User: The target is a PH domain-containing protein from Nostocales, possibly just one domain of it.

Target sequence: MTYSANNSSTQEEINAWVEQLHELESSAMAGKIMSDEEYNARIQSVIDGSCFQKYLDKILQQKEETLKKLTALSETEKMLREKIAEIKSQKG

Starting minibinder: NISIEEVKENFLIYYQHLEFSTQMELDDLEENGDPDDEETKEKIKEAKEYLKVYREIIKVLKQ

A model of the two together, with the target as the first chain:
Amino acid sequence: MTYSANNSSTQEEINAWVEQLHELESSAMAGKIMSDEEYNARIQSVIDGSCFQKYLDKILQQKEETLKKLTALSETEKMLREKIAEIKSQKG
Amino acid sequence: NISIEEVKENFLIYYQHLEFSTQMELDDLEENGDPDDEETKEKIKEAKEYLKVYREIIKVLKQ
Repeated sequence: MTYSANNSSTQEEINAWVEQLHELESSAMAGKIMSDEEYNARIQSVIDGSCFQKYLDKILQQKEETLKKLTALSETEKMLREKIAEIKSQKG
Repeated sequence: NISIEEVKENFLIYYQHLEFSTQMELDDLEENGDPDDEETKEKIKEAKEYLKVYREIIKVLKQ
């Protein structure tokens, strides 16, 4: 178990941080309740870092969507520039 | 064994991600949401409250 602390002092320090963060987050979330089990699972996934692959996957998906929008804008830019040049040559 | 410094860094990254995703949701709600819909109004209020808390937590973790 690579994530278990063999040192009770380290575990106590981590637990103190988790309690402080939970208190801060809960103060803003009146009326929204996450079960203790769900909250603890999230916190454990942060401590051991296992949550980050899921977040990376989400960010990569958002990046791909943004790149598609950028490509569409670039194509539109090209068409508008060609049309503007065409109009100028007809006036010219 | 994970160090206390790595745990602190993991929490900082975690809350920075929550701030970013919540800000994106808020921007979408304000740009594309129906301003007369009560569910939309409540989601905007909630997103702003979460952002305030996430920013406070990030500040604490950076100390």

Where do they meet?

Reply: The binder's two helices lie against a mostly helical target surface, where hydrophobic residues such as Trp17, Leu21, Val46, Ile47 and Phe52 sit among charged ones such as Glu25, Lys32 and Arg42. Every structure and binding outcome here is computed, not measured.

User: What does Asn10Leu do in the binder's first helix?

Reply: The modelled interface deteriorates. Asn10 hydrogen-bonds to the backbone of target Val46 and Ile47, which leucine's side chain cannot do. That may explain the loss, though the variant has no reliable placement.

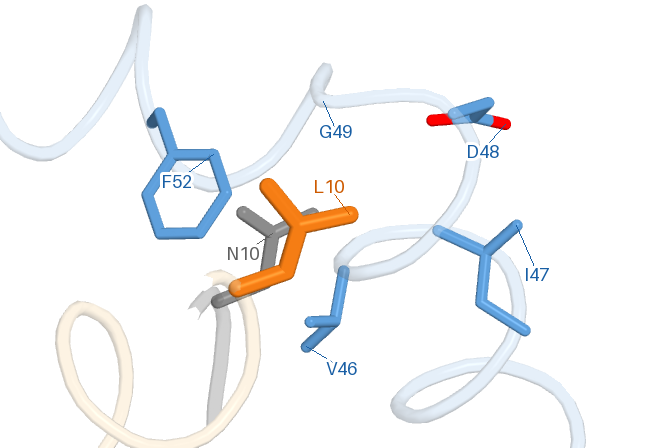
Asn10Leu near target Val46, Ile47 and Phe52, with the old side chain gray, the new one orange and target residues blue. The close-ups each come from a single predicted structure, whose polar contacts are dashed; a bond that most other predictions lack is treated as absent in the text.

User: And Leu18Gln with Glu46Ile, one in each helix?

Reply: Predicted affinity hardly moves. Neither original residue holds a consistent contact, and of the replacements only Gln18 grazes the target, at Tyr55.

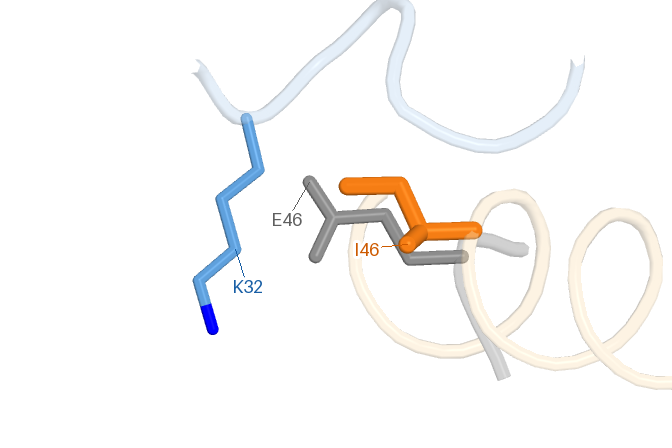
Glu46Ile with target Lys32.

User: What about Val53Lys in the second helix?

Reply: Predicted binding is much the same. Valine touches target Glu25 and Ala28, while lysine keeps only Ala28 and forms no salt bridge. Binder Ile57 also loses Glu25.

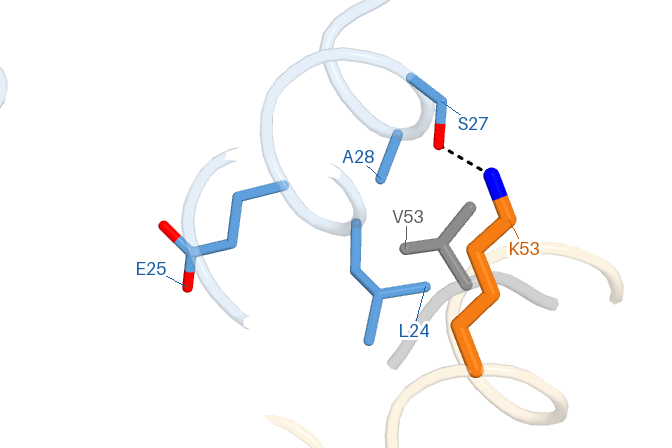
Val53Lys near target Glu25 and Ala28.

User: Suppose Asn10Glu comes with Tyr15Phe.

Reply: Predicted affinity falls sharply, and the binder's position becomes uncertain. Glutamate cannot donate hydrogen bonds to the target backbone, and phenylalanine lacks the hydroxyl that bonds to target Glu25. Either loss could matter.

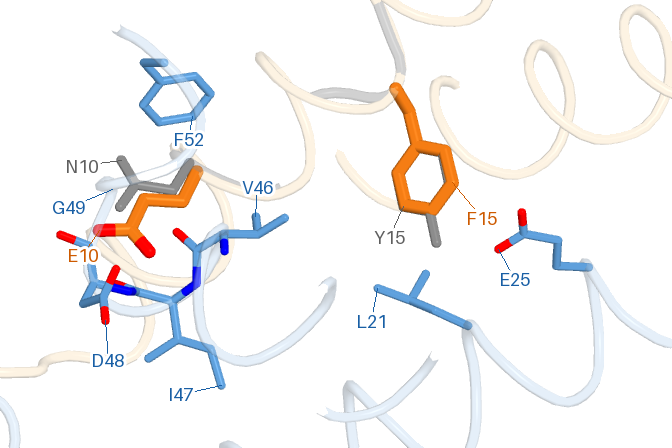
Asn10Glu and Tyr15Phe, overlaid on the earlier pose, near target Glu25, Val46 and Ile47.

User: How do Phe11Ile and Tyr15Pro fare?

Reply: The pair is predicted to destabilize the complex severely, leaving no dependable pose. Phe11 nestles among target Val18, Leu21, Ile43, Val46 and Ile47. Isoleucine may underfill that space, while proline removes the Glu25 bond and may distort the helix.

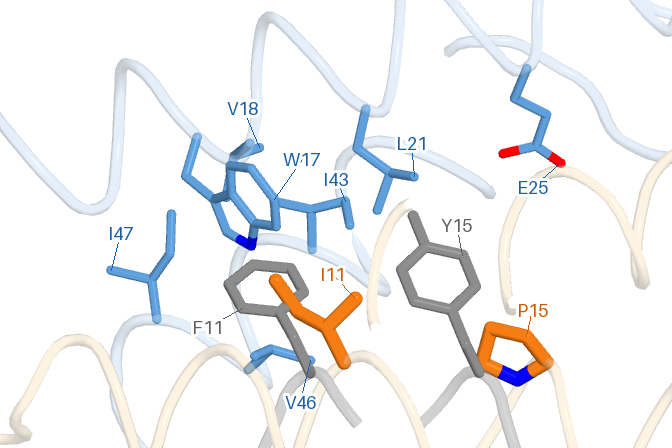
Phe11Ile and Tyr15Pro near target Leu21, Glu25, Ile43 and Val46.

User: What follows from Asn1Thr and Val7Trp?

Reply: The variant is predicted to bind more weakly, with its placement unresolved. Asn1, at the binder's tip, only brushes target Asn6, whereas Val7 fits against target Ile14 and Ile47. Tryptophan may crowd them, but this step does not isolate it.

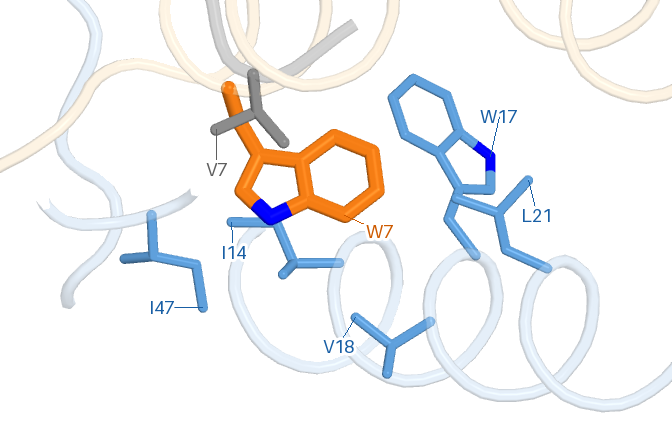
Val7Trp near target Ile14, Trp17 and Ile47.

User: And Val7Ala with Asn10Met?

Reply: Predicted affinity is lower, and no clear pose emerges. Alanine offers target Ile14 and Ile47 less surface, and methionine cannot replace asparagine's backbone bonds, so both are plausible causes.

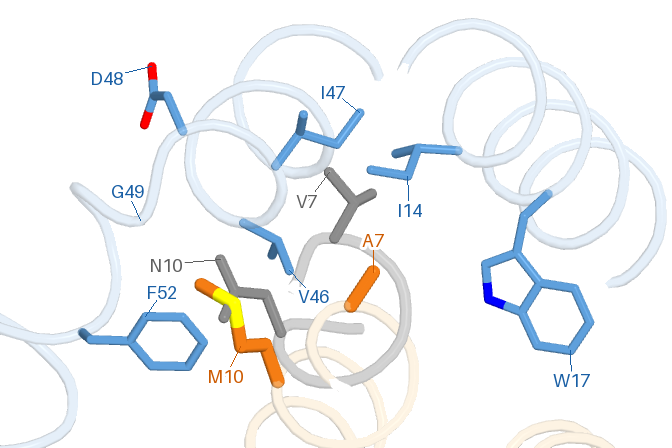
Val7Ala and Asn10Met near target Ile14, Val46 and Ile47.

User: What happens with Ile4Leu and Tyr15His in the first helix?

Reply: The modelled interface holds level. Leu4 keeps target Glu13 and Ile14 but loses Trp17. Histidine, also a hydrogen-bond donor, preserves the link to target Glu25.

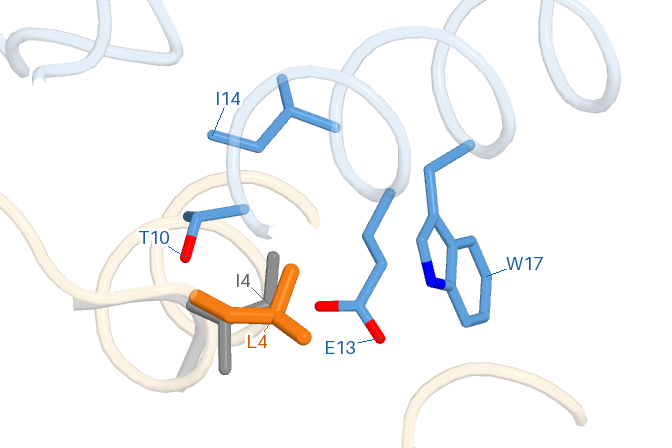
Ile4Leu near target Glu13, Ile14 and Trp17.

User: How about Asn10Met with Met24Gln?

Reply: This pair is predicted to destabilize the complex, and its arrangement is uncertain. Asn10's bonds are forfeited again, and Met24, which rests against target Gln62, turns polar. The working design is still the starting one.

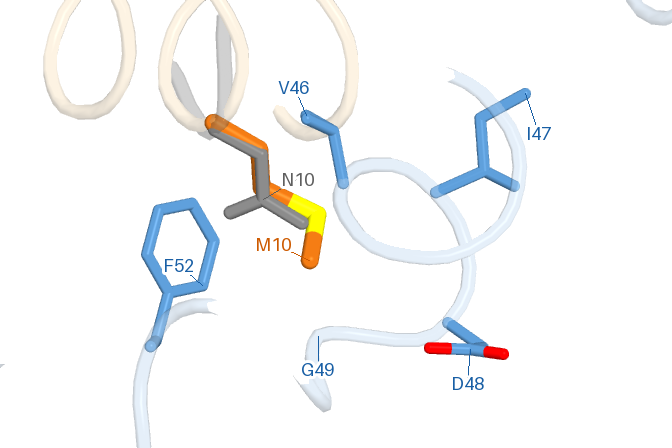
Asn10Met near target Val46, Ile47 and Phe52.

User: What do Tyr14His and Ser21Met do in the first helix?

Reply: Predicted affinity rises, and both enter the working design. Tyr14 hydrogen-bonds to target Arg42; the smaller histidine bonds to target Tyr55 instead, still touching Arg42 and Val46. Methionine reaches target Lys58, where serine had no regular partner, while binder Val53 loses Glu25. Either change could supply the gain.

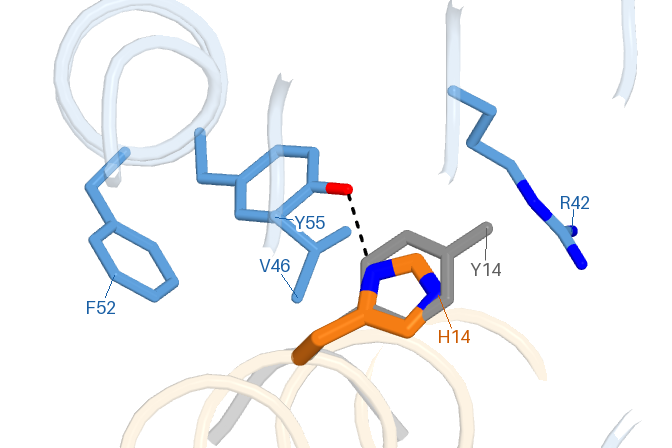
Tyr14His near target Arg42, Val46 and Tyr55.

User: And Ile4Leu with Tyr50Asp?

Reply: Predicted affinity stays about level, so neither is kept. Leu4 again loses target Trp17. In the second helix, Tyr50 leans on target Ala28 and Met29, whereas the shorter aspartate just skims Ala28.

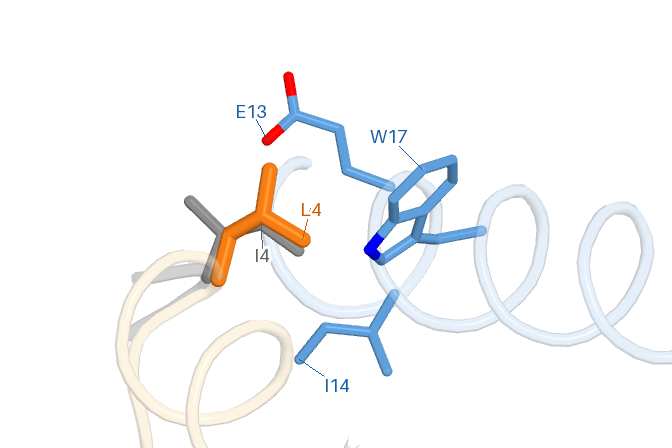
Ile4Leu beside target Glu13, Ile14 and Trp17.

User: What does Val53Gly do?

Reply: The modelled interface improves, and Gly53 joins the working design. Valine sat against target Ala28; glycine only brushes Ala28 and Met29. Binder Tyr50 loses Ala28, but binder Tyr54 gains target Met29, and binder Val7 and Phe11 gain target Trp17. Removing the side chain probably lets the binder settle differently.

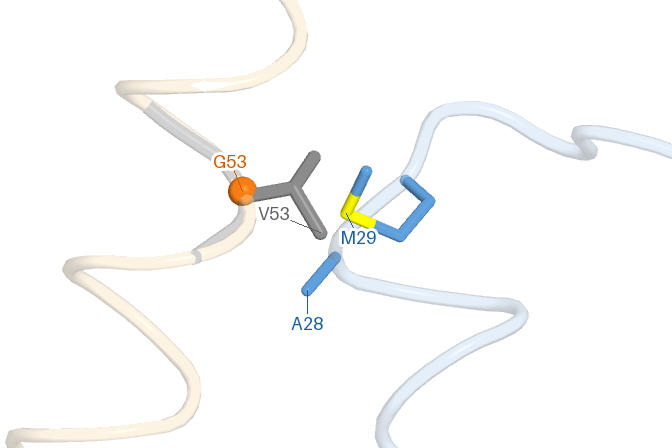
Val53Gly near target Ala28 and Met29, with the old binder overlaid on the new pose.

User: What about Ile4Leu and Tyr50Asp on this background?

Reply: Now the pair is predicted to bind more tightly, and both are kept. Leu4 retains target Glu13, Ile14 and Trp17. Tyr50 here hydrogen-bonds to target Lys32, and aspartate turns that into a salt bridge while keeping Met29. Gly53 seems to position the binder to suit these changes, though their separate shares are unknown.

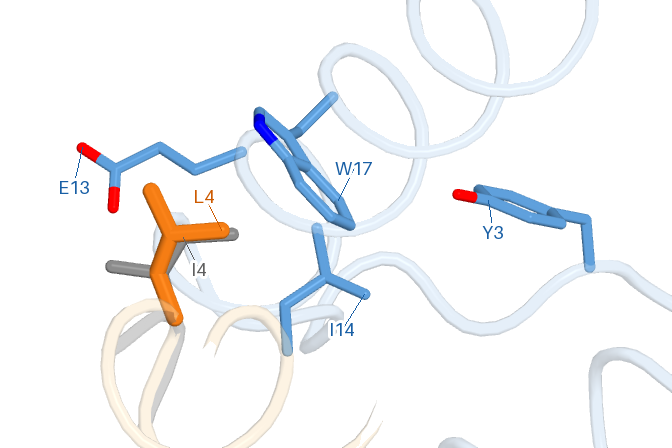
Ile4Leu with target Tyr3, Glu13, Ile14 and Trp17.

User: Does Lys8Glu in the first helix matter?

Reply: Predicted binding is essentially unchanged. Both side chains lie against target Trp17, suggesting that their carbon stems matter more than their charge.

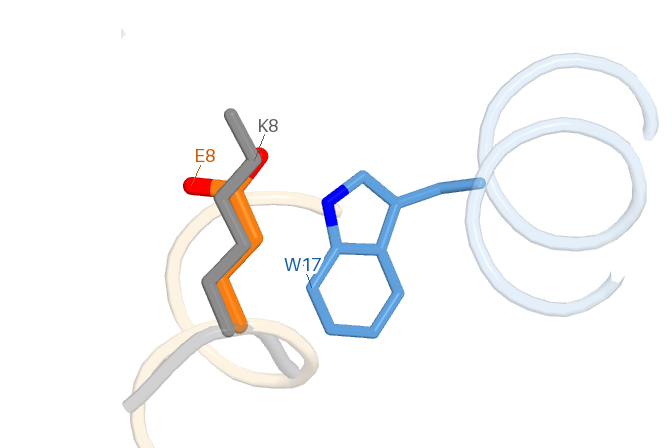
Lys8Glu beside target Trp17.

User: And Gly53Leu?

Reply: Predicted affinity falls. Leucine touches target Glu25, Ala28 and Met29, but binder Asp50 and Tyr54 lose Met29, and binder His14 loses target Arg42. Its bulk probably props the binder away, so Gly53 stays.

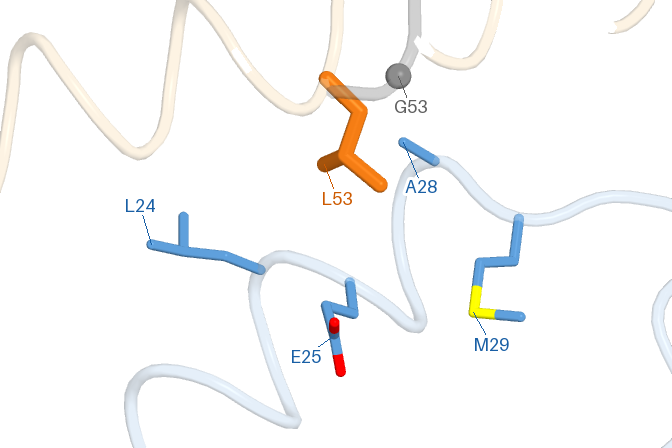
Gly53Leu near target Glu25, Ala28 and Met29.

User: What comes of His17Val in the first helix?

Reply: The modelled interface is no better or worse. Histidine touches target Tyr55 and Ile59, valine only Tyr55. Binder His14 loses target Arg42, but binder Leu18 and Met21 gain Tyr55, perhaps compensating.

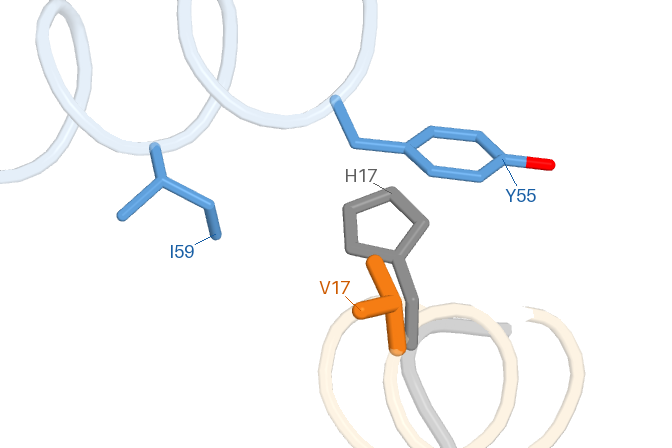
His17Val near target Tyr55 and Ile59.

User: How does Asn10Leu fare with Val60Gln?

Reply: Predicted affinity is about the same. Leucine gives up the backbone bonds but lies against target Val46, Ile47 and Phe52, while Gln60, in the second helix, keeps valine's contact with target Leu24. The interface may now be secure enough elsewhere to tolerate Leu10, although Gln60 could contribute.

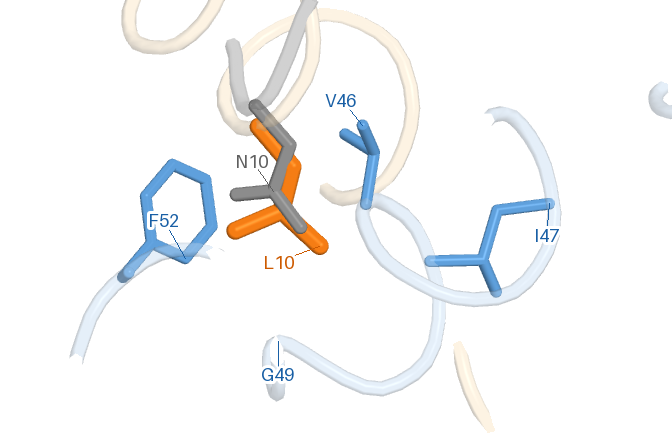
Asn10Leu beside target Val46, Ile47 and Phe52.

User: And Ile13Val with Met21Gly?

Reply: Little shifts in predicted binding. Valine still reaches target Phe52. Met21 by now only grazes target Ile59, so glycine has little contact to lose.

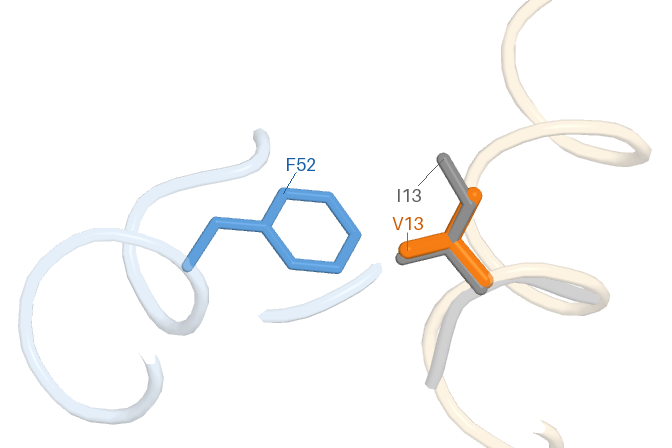
Ile13Val beside target Phe52.

User: What about Glu46Gly with Glu56Asp in the second helix?

Reply: Predicted affinity remains comparable. Glycine removes Glu46's salt bridge to target Lys32, and the shorter Asp56 nearly loses target Ala28. Binder Asp50 may be partner enough for Lys32.

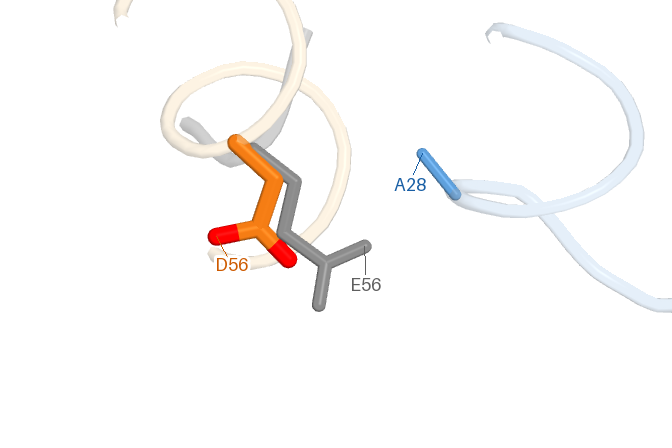
Glu56Asp beside target Ala28.

User: Which design comes out best?

Reply: The working design with Ile4Leu, Tyr14His, Ser21Met, Tyr50Asp and Val53Gly. It is predicted to bind far more tightly than the start, with a confidently modelled interface.

Final sequence: NISLEEVKENFLIHYQHLEFMTQMELDDLEENGDPDDEETKEKIKEAKEDLKGYREIIKVLKQ

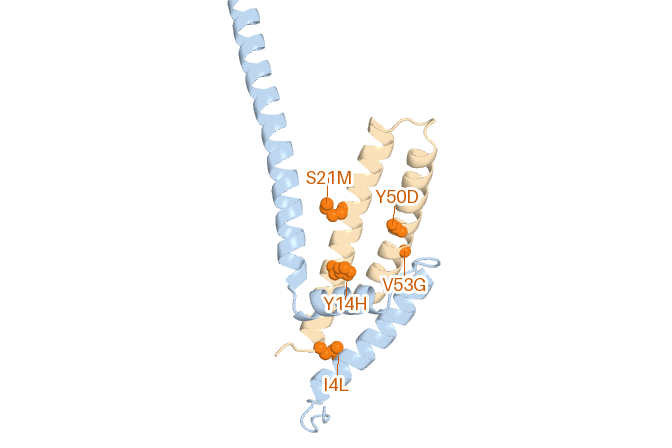
The whole final complex, with the target pale blue, the binder pale orange and side chains differing from the start as orange spheres.

User: What does this target want from a binder?

Reply: The predictions favor a hydrophobic face on the first helix, with Leu4, a modestly sized Val7 and an aromatic Phe11 covering the target patch around Ile14, Trp17, Leu21 and Ile47. Beside it they favor hydrogen bonders: Asn10 for the backbone of target Val46 and Ile47, His14 for target Tyr55, and tyrosine or histidine at binder position 15 for target Glu25. Much of this rests on paired changes.

On the second helix, they favor glycine at 53, opposite target Ala28 and Met29, and with it an acidic residue at 50 for target Lys32. Binder positions 8, 13, 17, 21, 46 and 56 look more forgiving.

They argue against bulk at 53, against proline in the first helix or large size shifts at 7 and 11, and against giving up Asn10's hydrogen bonds before the rest of the interface is well seated.